Tuning a nanobody against bacterial 3-beta hydroxysteroid dehydrogenase

The starting design is a 120-residue nanobody that sits against a mostly helical patch of a bacterial 3-beta hydroxysteroid dehydrogenase.

Target sequence: MGRLDNKVAVVSGGANGIGRAVCSRFVEEGAKVIIADVKEETGNEFVSEIGGAASFYKLDVRNKEEWAQLAAHTFALHGKFDILVNNAGILSTTNRQSIEHVDIDQWRAVQSVNVEGVFLGCQTAVLSMKEAGGSIINMSSVAGLIASPGIVAYGASKGAVRQLTKSVAVDCARKGYKIRCNSIHPGYIETELGRDSMNLGGGDPEENYRSRIALTPMGEAGAPTDIANAALFLASSEAKHVTGAELVVDGGLTAV

Starting nanobody: QVQLQESGGGLVQAGGSLRLSCAASGSDFRIEGFGWYRQAPGKEREFVAGIDDNGIIGYADSVKGRFTISRDNDTVYLQMNSLKPEDTAVYYCAAVALDRSGGITPSVYWGQGTQVTVSS

Modelled complex:
């Protein structure tokens, strides 16, 4: 029997990267999974790969109506809504993001996806889960814990997600809702977003990688499956007393 | 407000078939999907099958391959084949709609239920 048997999970940004690994890991553990993403072609290909326990739903996380429709769809298709992973996020739409250079349109684009998208997801999840309970997992970053001066819009957004997680957790607990809410804080993970963040300033990609990994005590980037395993724990009944927590998965980066 | 009326229940021998139907009515609502649930004596209500507005279908593992959900406008059906004594329950039709009177939330509206009894 799997650790998520009979659970129904929604994973935003689930078509690739960390979200894809989370979807796969949850299916392996017995969940029904809705892969929620704007990338319809990629998402449908992924459903074909992992089979009948997964389905795709087109979701722009910035759209309140689409969140409500997704929740209704989840209830109609599976009869419940147990787990939300707020994983959708963007690093940048264009150039360098140091405080001197980030423009207001780039700033707003990042916040609308990374902060407002998580806010709408949390609101939808609480409204859907307040009777039966559930688990909300918000993808933050080490950039929400420590300084990232080359990506100030992204870092600010992940700090906001960190704080929002605690507020949702405490509010649900005090109201007697059986809803837990936790954040995961990845370090350098081998994904397109991770590689993009390393190379924003230009230069040799291999040297950029080595210099960033040199800061990680374990000496290598994490894999998407490392984050998926953290999400699995937080989604499972093994984490029944874990709420408002920050689960750092960074190879020791922020411990020093 | 959604009003739901089930029909088609009854007594049947093991291995037999029944077809349940459920008609939905109500003013000024938008139904995102329909489902069938059941509740056996002494047990909690459990999901059986569902169909969304786009025709996407989900089944509980215990009925997959034996039950078929379908929809024609505001009527939803459950064809139940190869019935077993453990399928004995009160079957409820459900409609999932968005409640827009406050925050937008999914709500499940329930019918009165229809008894299905499968004798061994």
């Amino acid at each position: 029997m799997g650790r998520l048997d009979n659970k129904v999970a929604v994973v935003s940004g689930g078509a690739n990267g960390i979200g894809r690994a989370v979807c796969s890991r949850f299916v392996e553990e017995g969940a029904k999974v809705i892969i929620a993403d704007v990338k319809e072609e990629t998402g449908n290909e992924f459903v074909s790969e992992i089979g009948g326990a997964a389905s795709f739903y087109k979701l722009d996380v910035r759209n309140k109506e689409e969140w409500a429709q997704l929740a209704a769809h989840t209830f109609a298709l599976h009869g419940k809504f147990d787990i939300l992973v707020n994983n959708a996020g963007i690093l940048s739409t264009t150039n360098r993001q140091s405080i001197e250079h980030v423009d207001i349109d780039q700033w707003r684009a990042v916040q609308s996806v990374n902060v407002e998208g998580v806010f709408l997801g949390c609101q939808t999840a609480v409204l859907s889960m307040k009777e039966a309970g559930g688990s909300i997992i918000n993808m933050s970053s080490v950039a929400g814990l420590i300084a990232s001066p080359g990506i100030v819009a992204y870092g600010a957004s992940k700090g906001a997600v960190r704080q929002l997680t605690k507020s949702v957790a405490v509010d649900c607990a005090r109201k007697g809702y059986k809803i837990r809410c936790n954040s995961i804080h990845p370090g350098y993970i081998e994904t397109e977003l991770g590689r993009d963040s390393m190379n924003l300033g230009g230069g040799d990609p291999e040297e950029n990688y080595r210099s960033r990994i040199a800061l990680t005590p374990m000496g290598e980037a994490g894999a998407p499956t490392d984050i998926a395993n953290a999400a699995l724990f937080l989604a499972s009944s093994e984490a029944k007393h874990v709420t408002g927590a920050e689960l750092v998965v960074d190879g020791g980066l922020t411990a020093v | 407000q959604v009003q739901l009326q089930e029909s088609g229940g009854g007594l049947v021998q093991a291995g037999g078939s029944l077809r349940l139907s459920c008609a939905a009515s109500g003013s000024d609502f938008r139904i995102e999907g329909f489902g069938w649930y059941r509740q056996a004596p002494g047990k909690e209500r459990e999901f059986v099958a569902g169909i969304d507005d786009n025709g996407i279908i989900g089944y509980a593992d215990s009925v997959k391959g034996r039950f078929t959900i379908s929809r024609d406008n505001d009527t939803v059906y459950l064809q139940m084949n190869s019935l077993k004594p453990e399928d004995t329950a009160v079957y409820y039709c459900a409609a999932v709609a968005l409640d827009r009177s406050g925050g937008i939330t999914p709500s499940v509206y329930w019918g009165q239920g229809t008894q299905v009894t499968v004798s061994s």

Residues are numbered sequentially along each chain, without an antibody numbering scheme. The nanobody's CDR3 loop lies along one target helix, with L98 on target A68, V96 on target A72, F75 and A76, and P106 on target A71, A72 and F75. T105, in the same loop, reaches target L127, and E32 of CDR1 rests on target A72.

Toward the end of the helix, CDR2 places I56 against target L77, and its D52 forms a hydrogen bond with target H73. The nanobody's framework residue F47 covers target L77, H78 and G79.

All structures and outcomes here come from computational prediction, and none is confirmed by experiment. Each candidate adds mutations to the working design, the best nanobody so far, and is compared with it.

1. Problem: G33 grazes target A76, G58 grazes target L77, and V96 rests on target A72, F75 and A76. What happens when G33K/G58Y/V96F enlarges all three? Solution: The candidate ranks worse, and the starting design stays. It has no reliable modelled pose, so its contacts cannot be read. Crowding against the helix is plausible, but no single mutation can be blamed.

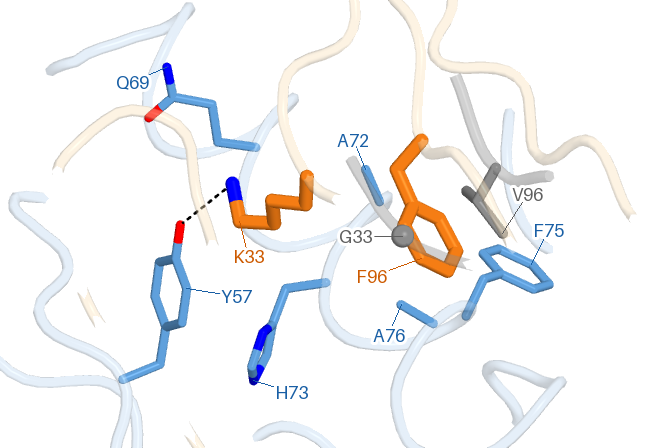
V96F and G33K near target A72, F75 and A76, with old side chains in gray, new ones in orange and target residues in blue. Dashes in these pictures mark polar contacts in a single prediction; the text follows the consensus of the predictions, so the two can differ.

2. Problem: N54 in CDR2 makes no lasting contact with the target. What does N54R do? Solution: It brings a large predicted gain and joins the working design. The arginine lies against target Y57, on a strand. Its length probably bridges a gap that asparagine cannot, and its flat, positively charged tip suits an aromatic ring.

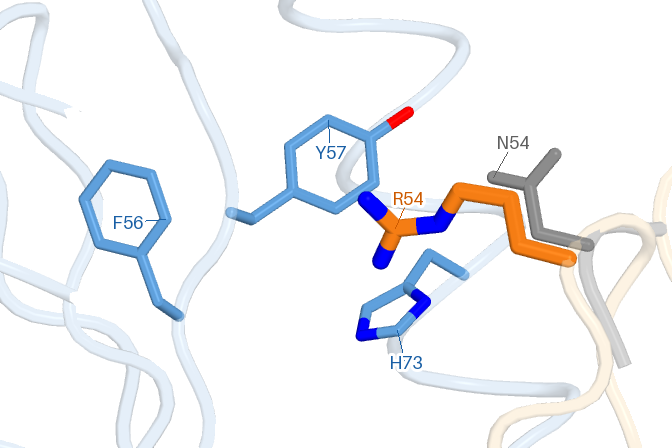
N54R with target F56, Y57 and H73.

3. Problem: I56 leans on target L77, I57 skims the same residue, and V96 meets target A72, F75 and A76. How does I56L/I57W/V96M fare? Solution: It is predicted to bind far more weakly and is dropped. No dependable pose emerges. All three replacements are hydrophobic, which suggests that size or shape matters at one or more of these positions.

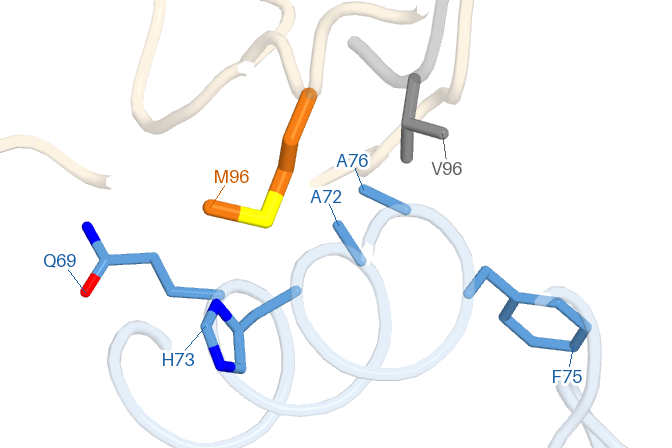
V96M with target A72, F75 and A76.

4. Problem: G50 in CDR2 lies just within reach of target A76. What is the effect of G50D? Solution: The mutation is predicted to be strongly deleterious and is discarded. The nanobody can no longer be placed with confidence. Glycine has no side chain, so aspartate may be forcing both bulk and an unpaired charge into a tight space.

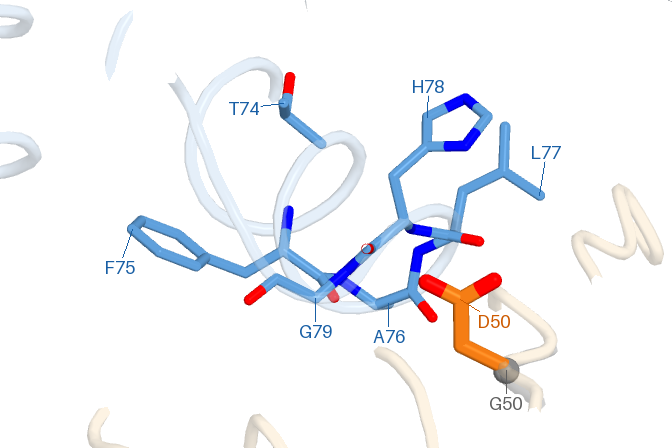
G50D laid onto the earlier design's pose, near target A76, L77 and H78.

5. Problem: P106 in CDR3 sits on target A71, A72 and F75. How does P106V compare? Solution: It is predicted to strengthen binding and is carried forward. Valine keeps the same partners while its neighbors adjust: binder I104 trades target L127 for target E65, and binder V96 loses target F75. A small branched side chain may fit this nonpolar patch better, or removing the proline ring may let the loop settle.

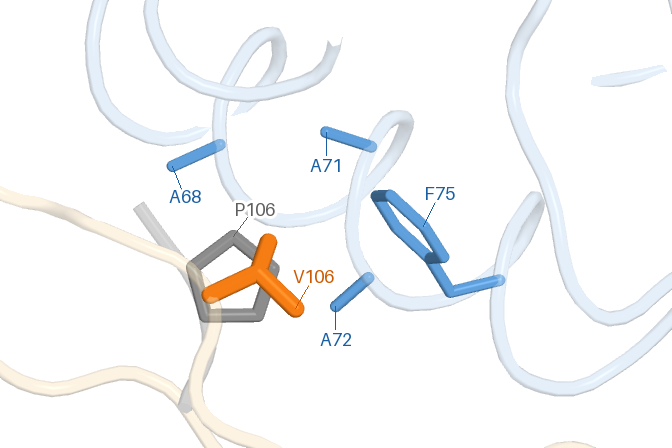
P106V with target A71, A72 and F75.

6. Problem: In the working design, D52 now only brushes target H73 and A76. What follows from removing its charge with D52T? Solution: The change is predicted to be neutral, so aspartate stays. Threonine lightly touches the same pair plus target L77, and binder V96 regains target F75. The negative charge seems to contribute little here.

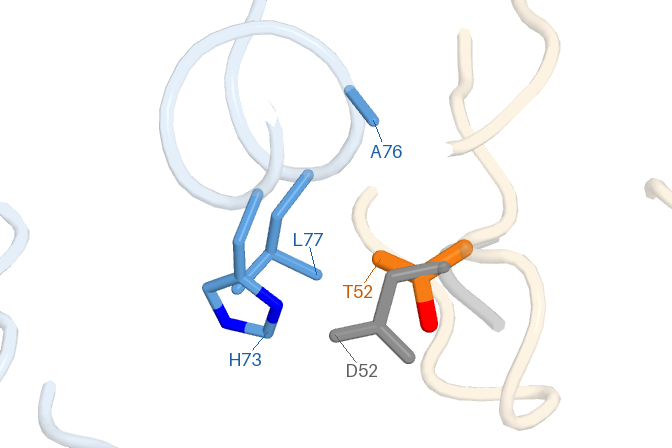
D52T with target H73, A76 and L77.

7. Problem: I51 grazes target A76, I56 rests on target L77, and R100 forms a salt bridge with target E65. What does I51V/I56M/R100Y change? Solution: The candidate ranks about the same and is not adopted. V51 remains peripheral, M56 still covers target L77, and Y100 lies against target E65 and hydrogen bonds to it. That pairing may stand in for the salt bridge, although opposing effects among the mutations could also cancel.

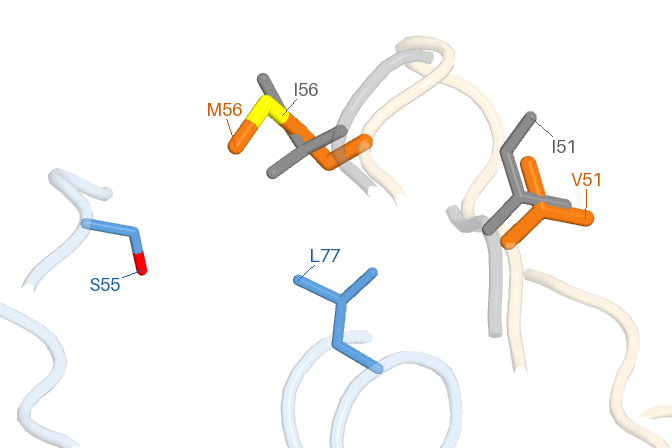
I56M and I51V with target S55 and L77.

8. Problem: G50 makes glancing contact with target A76 and L77. How does a small, uncharged side chain behave there, as in G50S? Solution: The predicted loss is large, and glycine stays. As with aspartate, there is no trustworthy pose. Charge cannot explain both results, so the likelier reading is that this position lacks room for a side chain or needs glycine's backbone freedom.

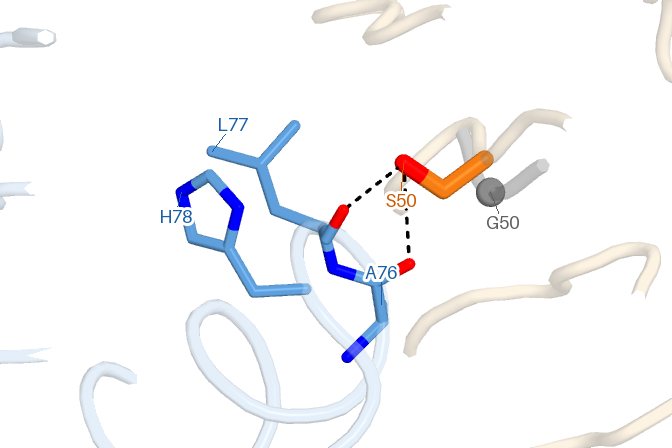
G50S with target A76, L77 and H78.

9. Problem: D52 still touches target H73 and A76 only lightly. What happens when D52G removes its side chain? Solution: Predicted binding is essentially unchanged, and the working design stands. Neighboring binder D53 now packs against target Y57, hydrogen bonds to it and makes a backbone hydrogen bond with target H73, while binder I104 loses target E65. New hydrogen bonds need not add up to a better interface.

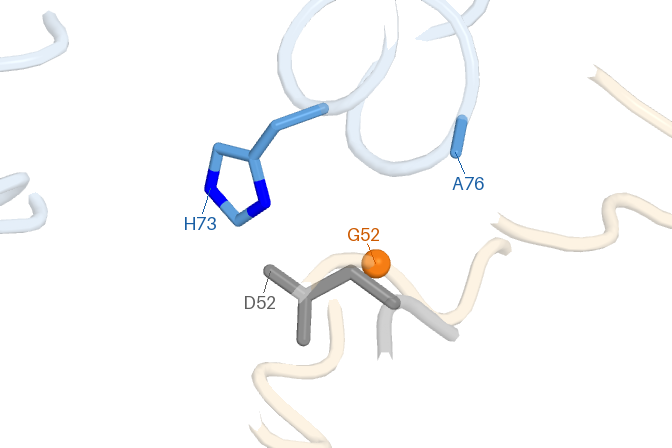
D52G with target H73 and A76.

10. Problem: L98 lies across target A68, Q69 and A72, while I51 skims target A76 and T105 skims target L127. Where does I51F/L98M/T105L rank? Solution: It ranks far worse and is set aside. The pose shifts and M98 moves to target E65, while F51 and L105 remain marginal. Binder R30 gains a salt bridge to target E65, and binder Y37 a hydrogen bond to the backbone of target G79. However, binder I56 leaves target L77, binder V96 leaves target A76, and binder D61 loses its salt bridge to target K32. These losses probably outweigh the additions, but which mutation drives the shift is unclear.

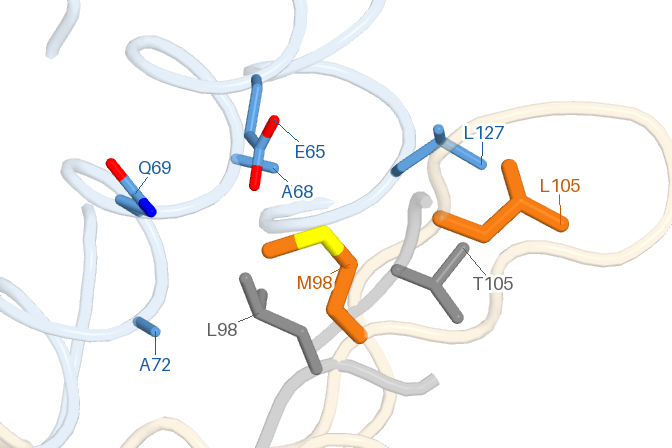
L98M and T105L with target E65, A68, Q69, A72 and L127.

11. Problem: I57 brushes target L77, L98 covers target A68, Q69 and A72, and G103 has no steady partner. What comes of I57T/L98I/G103I? Solution: The candidate is predicted to bind more tightly and becomes the working design. T57 and I98 keep their predecessors' contacts, and I103 reaches target Q123. Binder V96 regains target F75 as binder I104 leaves target E65. The added packing at position 103 is a plausible cause, though no candidate isolates it.

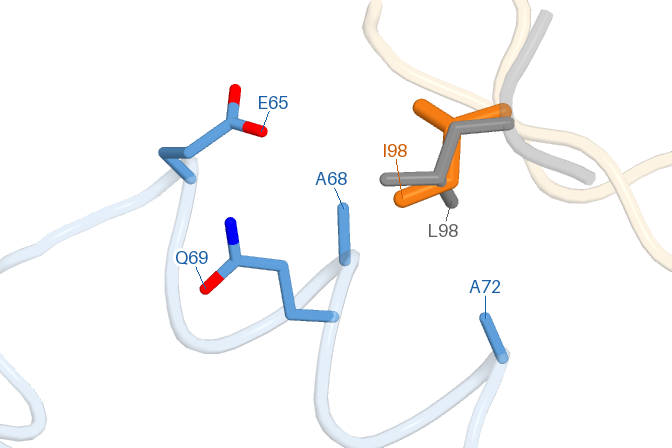
L98I with target A68, Q69 and A72.

12. Problem: G33 in CDR1 just reaches target A76. How does the interface respond to G33W? Solution: The mutation is predicted to weaken binding greatly and is rejected. No convincing pose remains. The helix probably passes too close to admit a large side chain, which also fits the earlier loss with the candidate containing G33K.

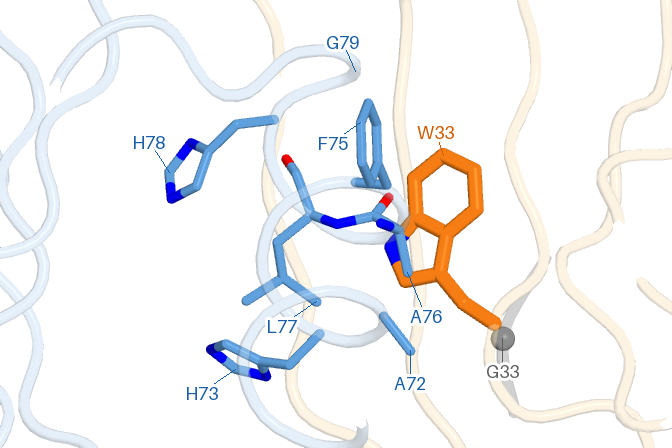
G33W laid onto the earlier design's pose, near target A72, F75 and A76.

13. Problem: R54 lies against target Y57. What does a hydrophobic replacement, R54L, do? Solution: It ranks worse, so arginine is retained. Leucine, like the original asparagine, finds no stable contact. Both are shorter and uncharged, supporting the idea that engaging this ring takes arginine's reach, its charged tip or both.

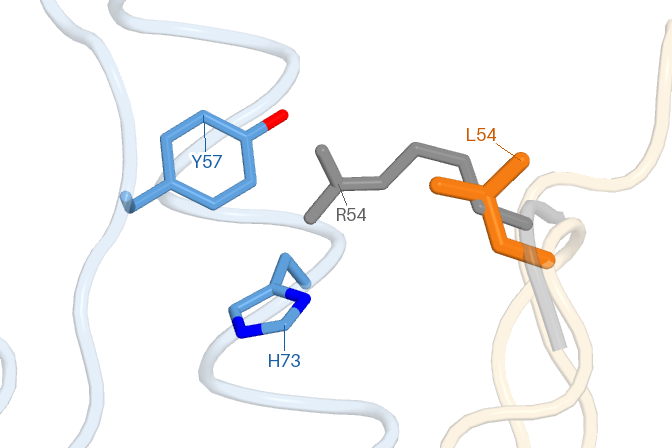
R54L with target Y57 and H73.

14. Problem: R100 in CDR3 pairs its charge with target E65. How does R100S fare? Solution: It is predicted to be deleterious and is not kept. Serine has no steady target contact, although binder I104 returns to target E65. Loss of the salt bridge is the likely cost. The earlier candidate with Y100 keeps this partner and holds its rank, so reaching the glutamate may matter more than carrying a charge.

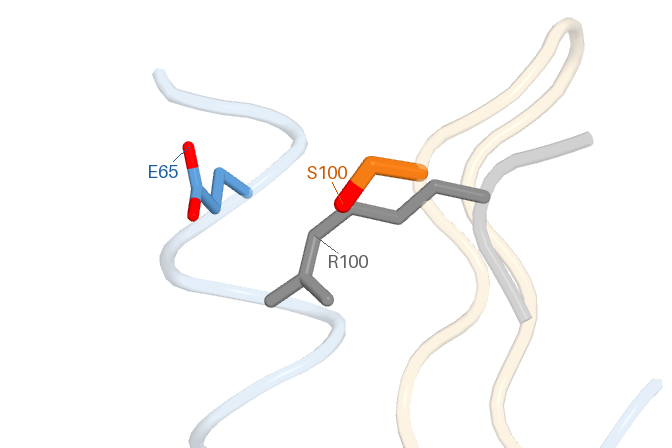
R100S with target E65.

15. Problem: T105 makes only faint contact with target L127. What is the effect of T105Y? Solution: It is predicted to be neutral, leaving the working design as it is. Tyrosine does settle against target L127, and the contacts do not explain why this brings no gain.

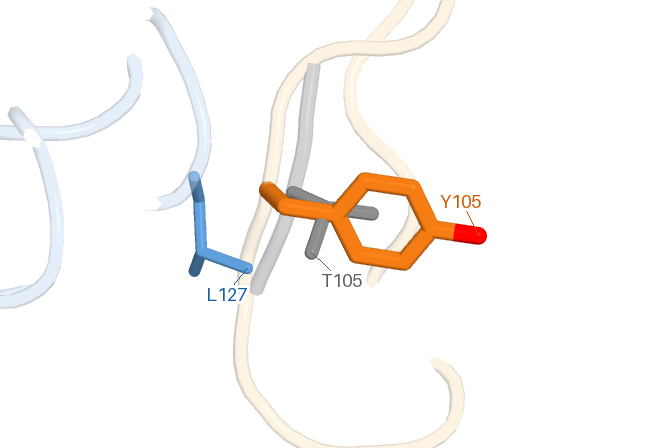
T105Y with target L127.

16. Problem: A97 has no consistent target contact, I104 rests on target K64 and A68, and T105 grazes target L127. How does A97I/I104L/T105Y compare? Solution: The combination is predicted to be beneficial, and all three mutations are carried forward. L104 spans target K64, E65 and A68, Y105 covers target L127, and I97 still has no target partner. Binder V96 loses target F75. Since T105Y alone is neutral, the gain presumably involves leucine's fit, an effect of I97 on loop shape, or the mutations acting together.

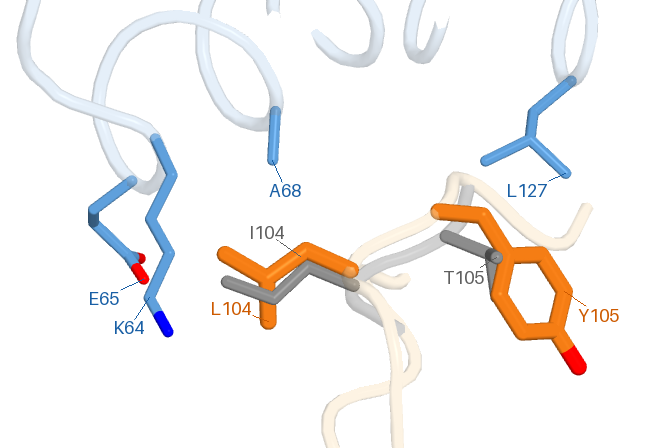
I104L and T105Y with target K64, E65, A68 and L127.

17. Problem: D52 now hydrogen bonds to target H73 and rests on target L77, R54 meets target Y57, and L104 spans target K64, E65 and A68. What does D52W/R54G/L104M do? Solution: It gives a large predicted loss and is dropped. W52 spreads over target Q69, A72, H73, A76 and L77 but lacks the hydrogen bond. M104 keeps leucine's partners, and G54 loses target Y57. Given the other results at position 54, removing arginine probably contributes, though the other mutations may share the cost.

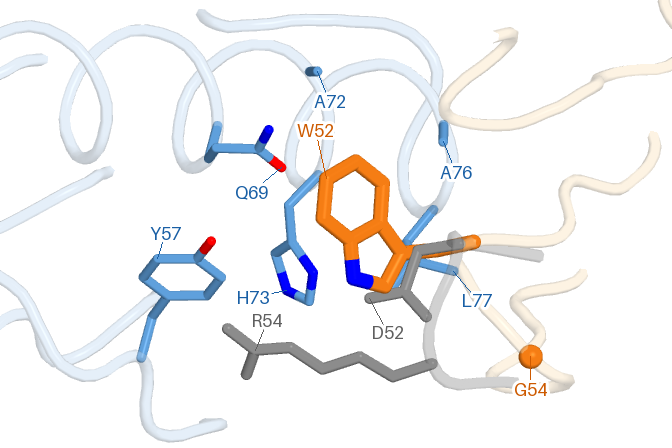
D52W and R54G with target Y57, Q69, A72, H73, A76 and L77.

The best design overall is candidate 16, which carries N54R/I57T/A97I/L98I/G103I/I104L/T105Y/P106V. It ranks far better than the start, and its interface is predicted with confidence.

Final nanobody: QVQLQESGGGLVQAGGSLRLSCAASGSDFRIEGFGWYRQAPGKEREFVAGIDDRGITGYADSVKGRFTISRDNDTVYLQMNSLKPEDTAVYYCAAVIIDRSGILYVSVYWGQGTQVTVSS

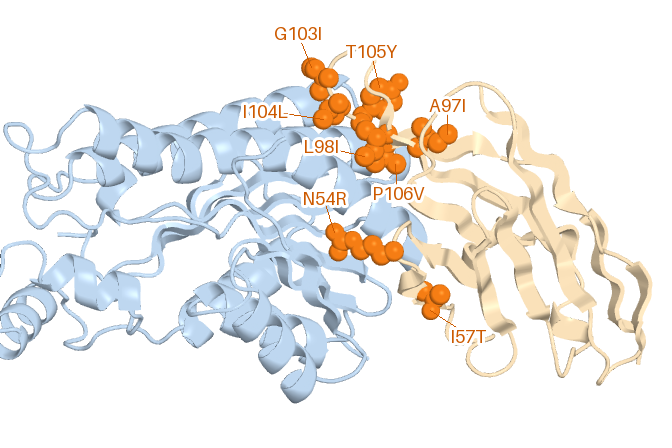
The whole final complex, with the target in pale blue, the binder in pale orange and side chains that differ from the start as orange spheres.

So what does this target want from a binder? The predictions favor branched hydrophobic side chains along its alanine-rich helix: binder V96 on target A72 and A76, I98 on target A68, Q69 and A72, L104 on target K64, E65 and A68, and V106 on target A71, A72 and F75. Of these, only V106 shows a predicted gain as a single mutation. Binder Y37, F47 and I56 cover the end of the helix, while I103 and Y105 extend the footprint to target Q123 and L127.

Around that core, the predictions favor long polar side chains. Arginine at binder position 54, against target Y57, has the clearest support. Position 100 appears to need a residue that reaches target E65, such as arginine or possibly tyrosine, and binder D61 adds a salt bridge to target K32. Binder position 52 accepts aspartate, threonine or glycine about equally in the design where they are compared.

The predictions also favor leaving room beside target A76. That means keeping glycine at binder position 50, where even serine brings a large predicted loss, and avoiding bulk at position 33. Larger residues at binder position 96 deserve caution, although they appear only in combinations. Extra contacts alone do not ensure a predicted gain, especially when established ones are given up for them.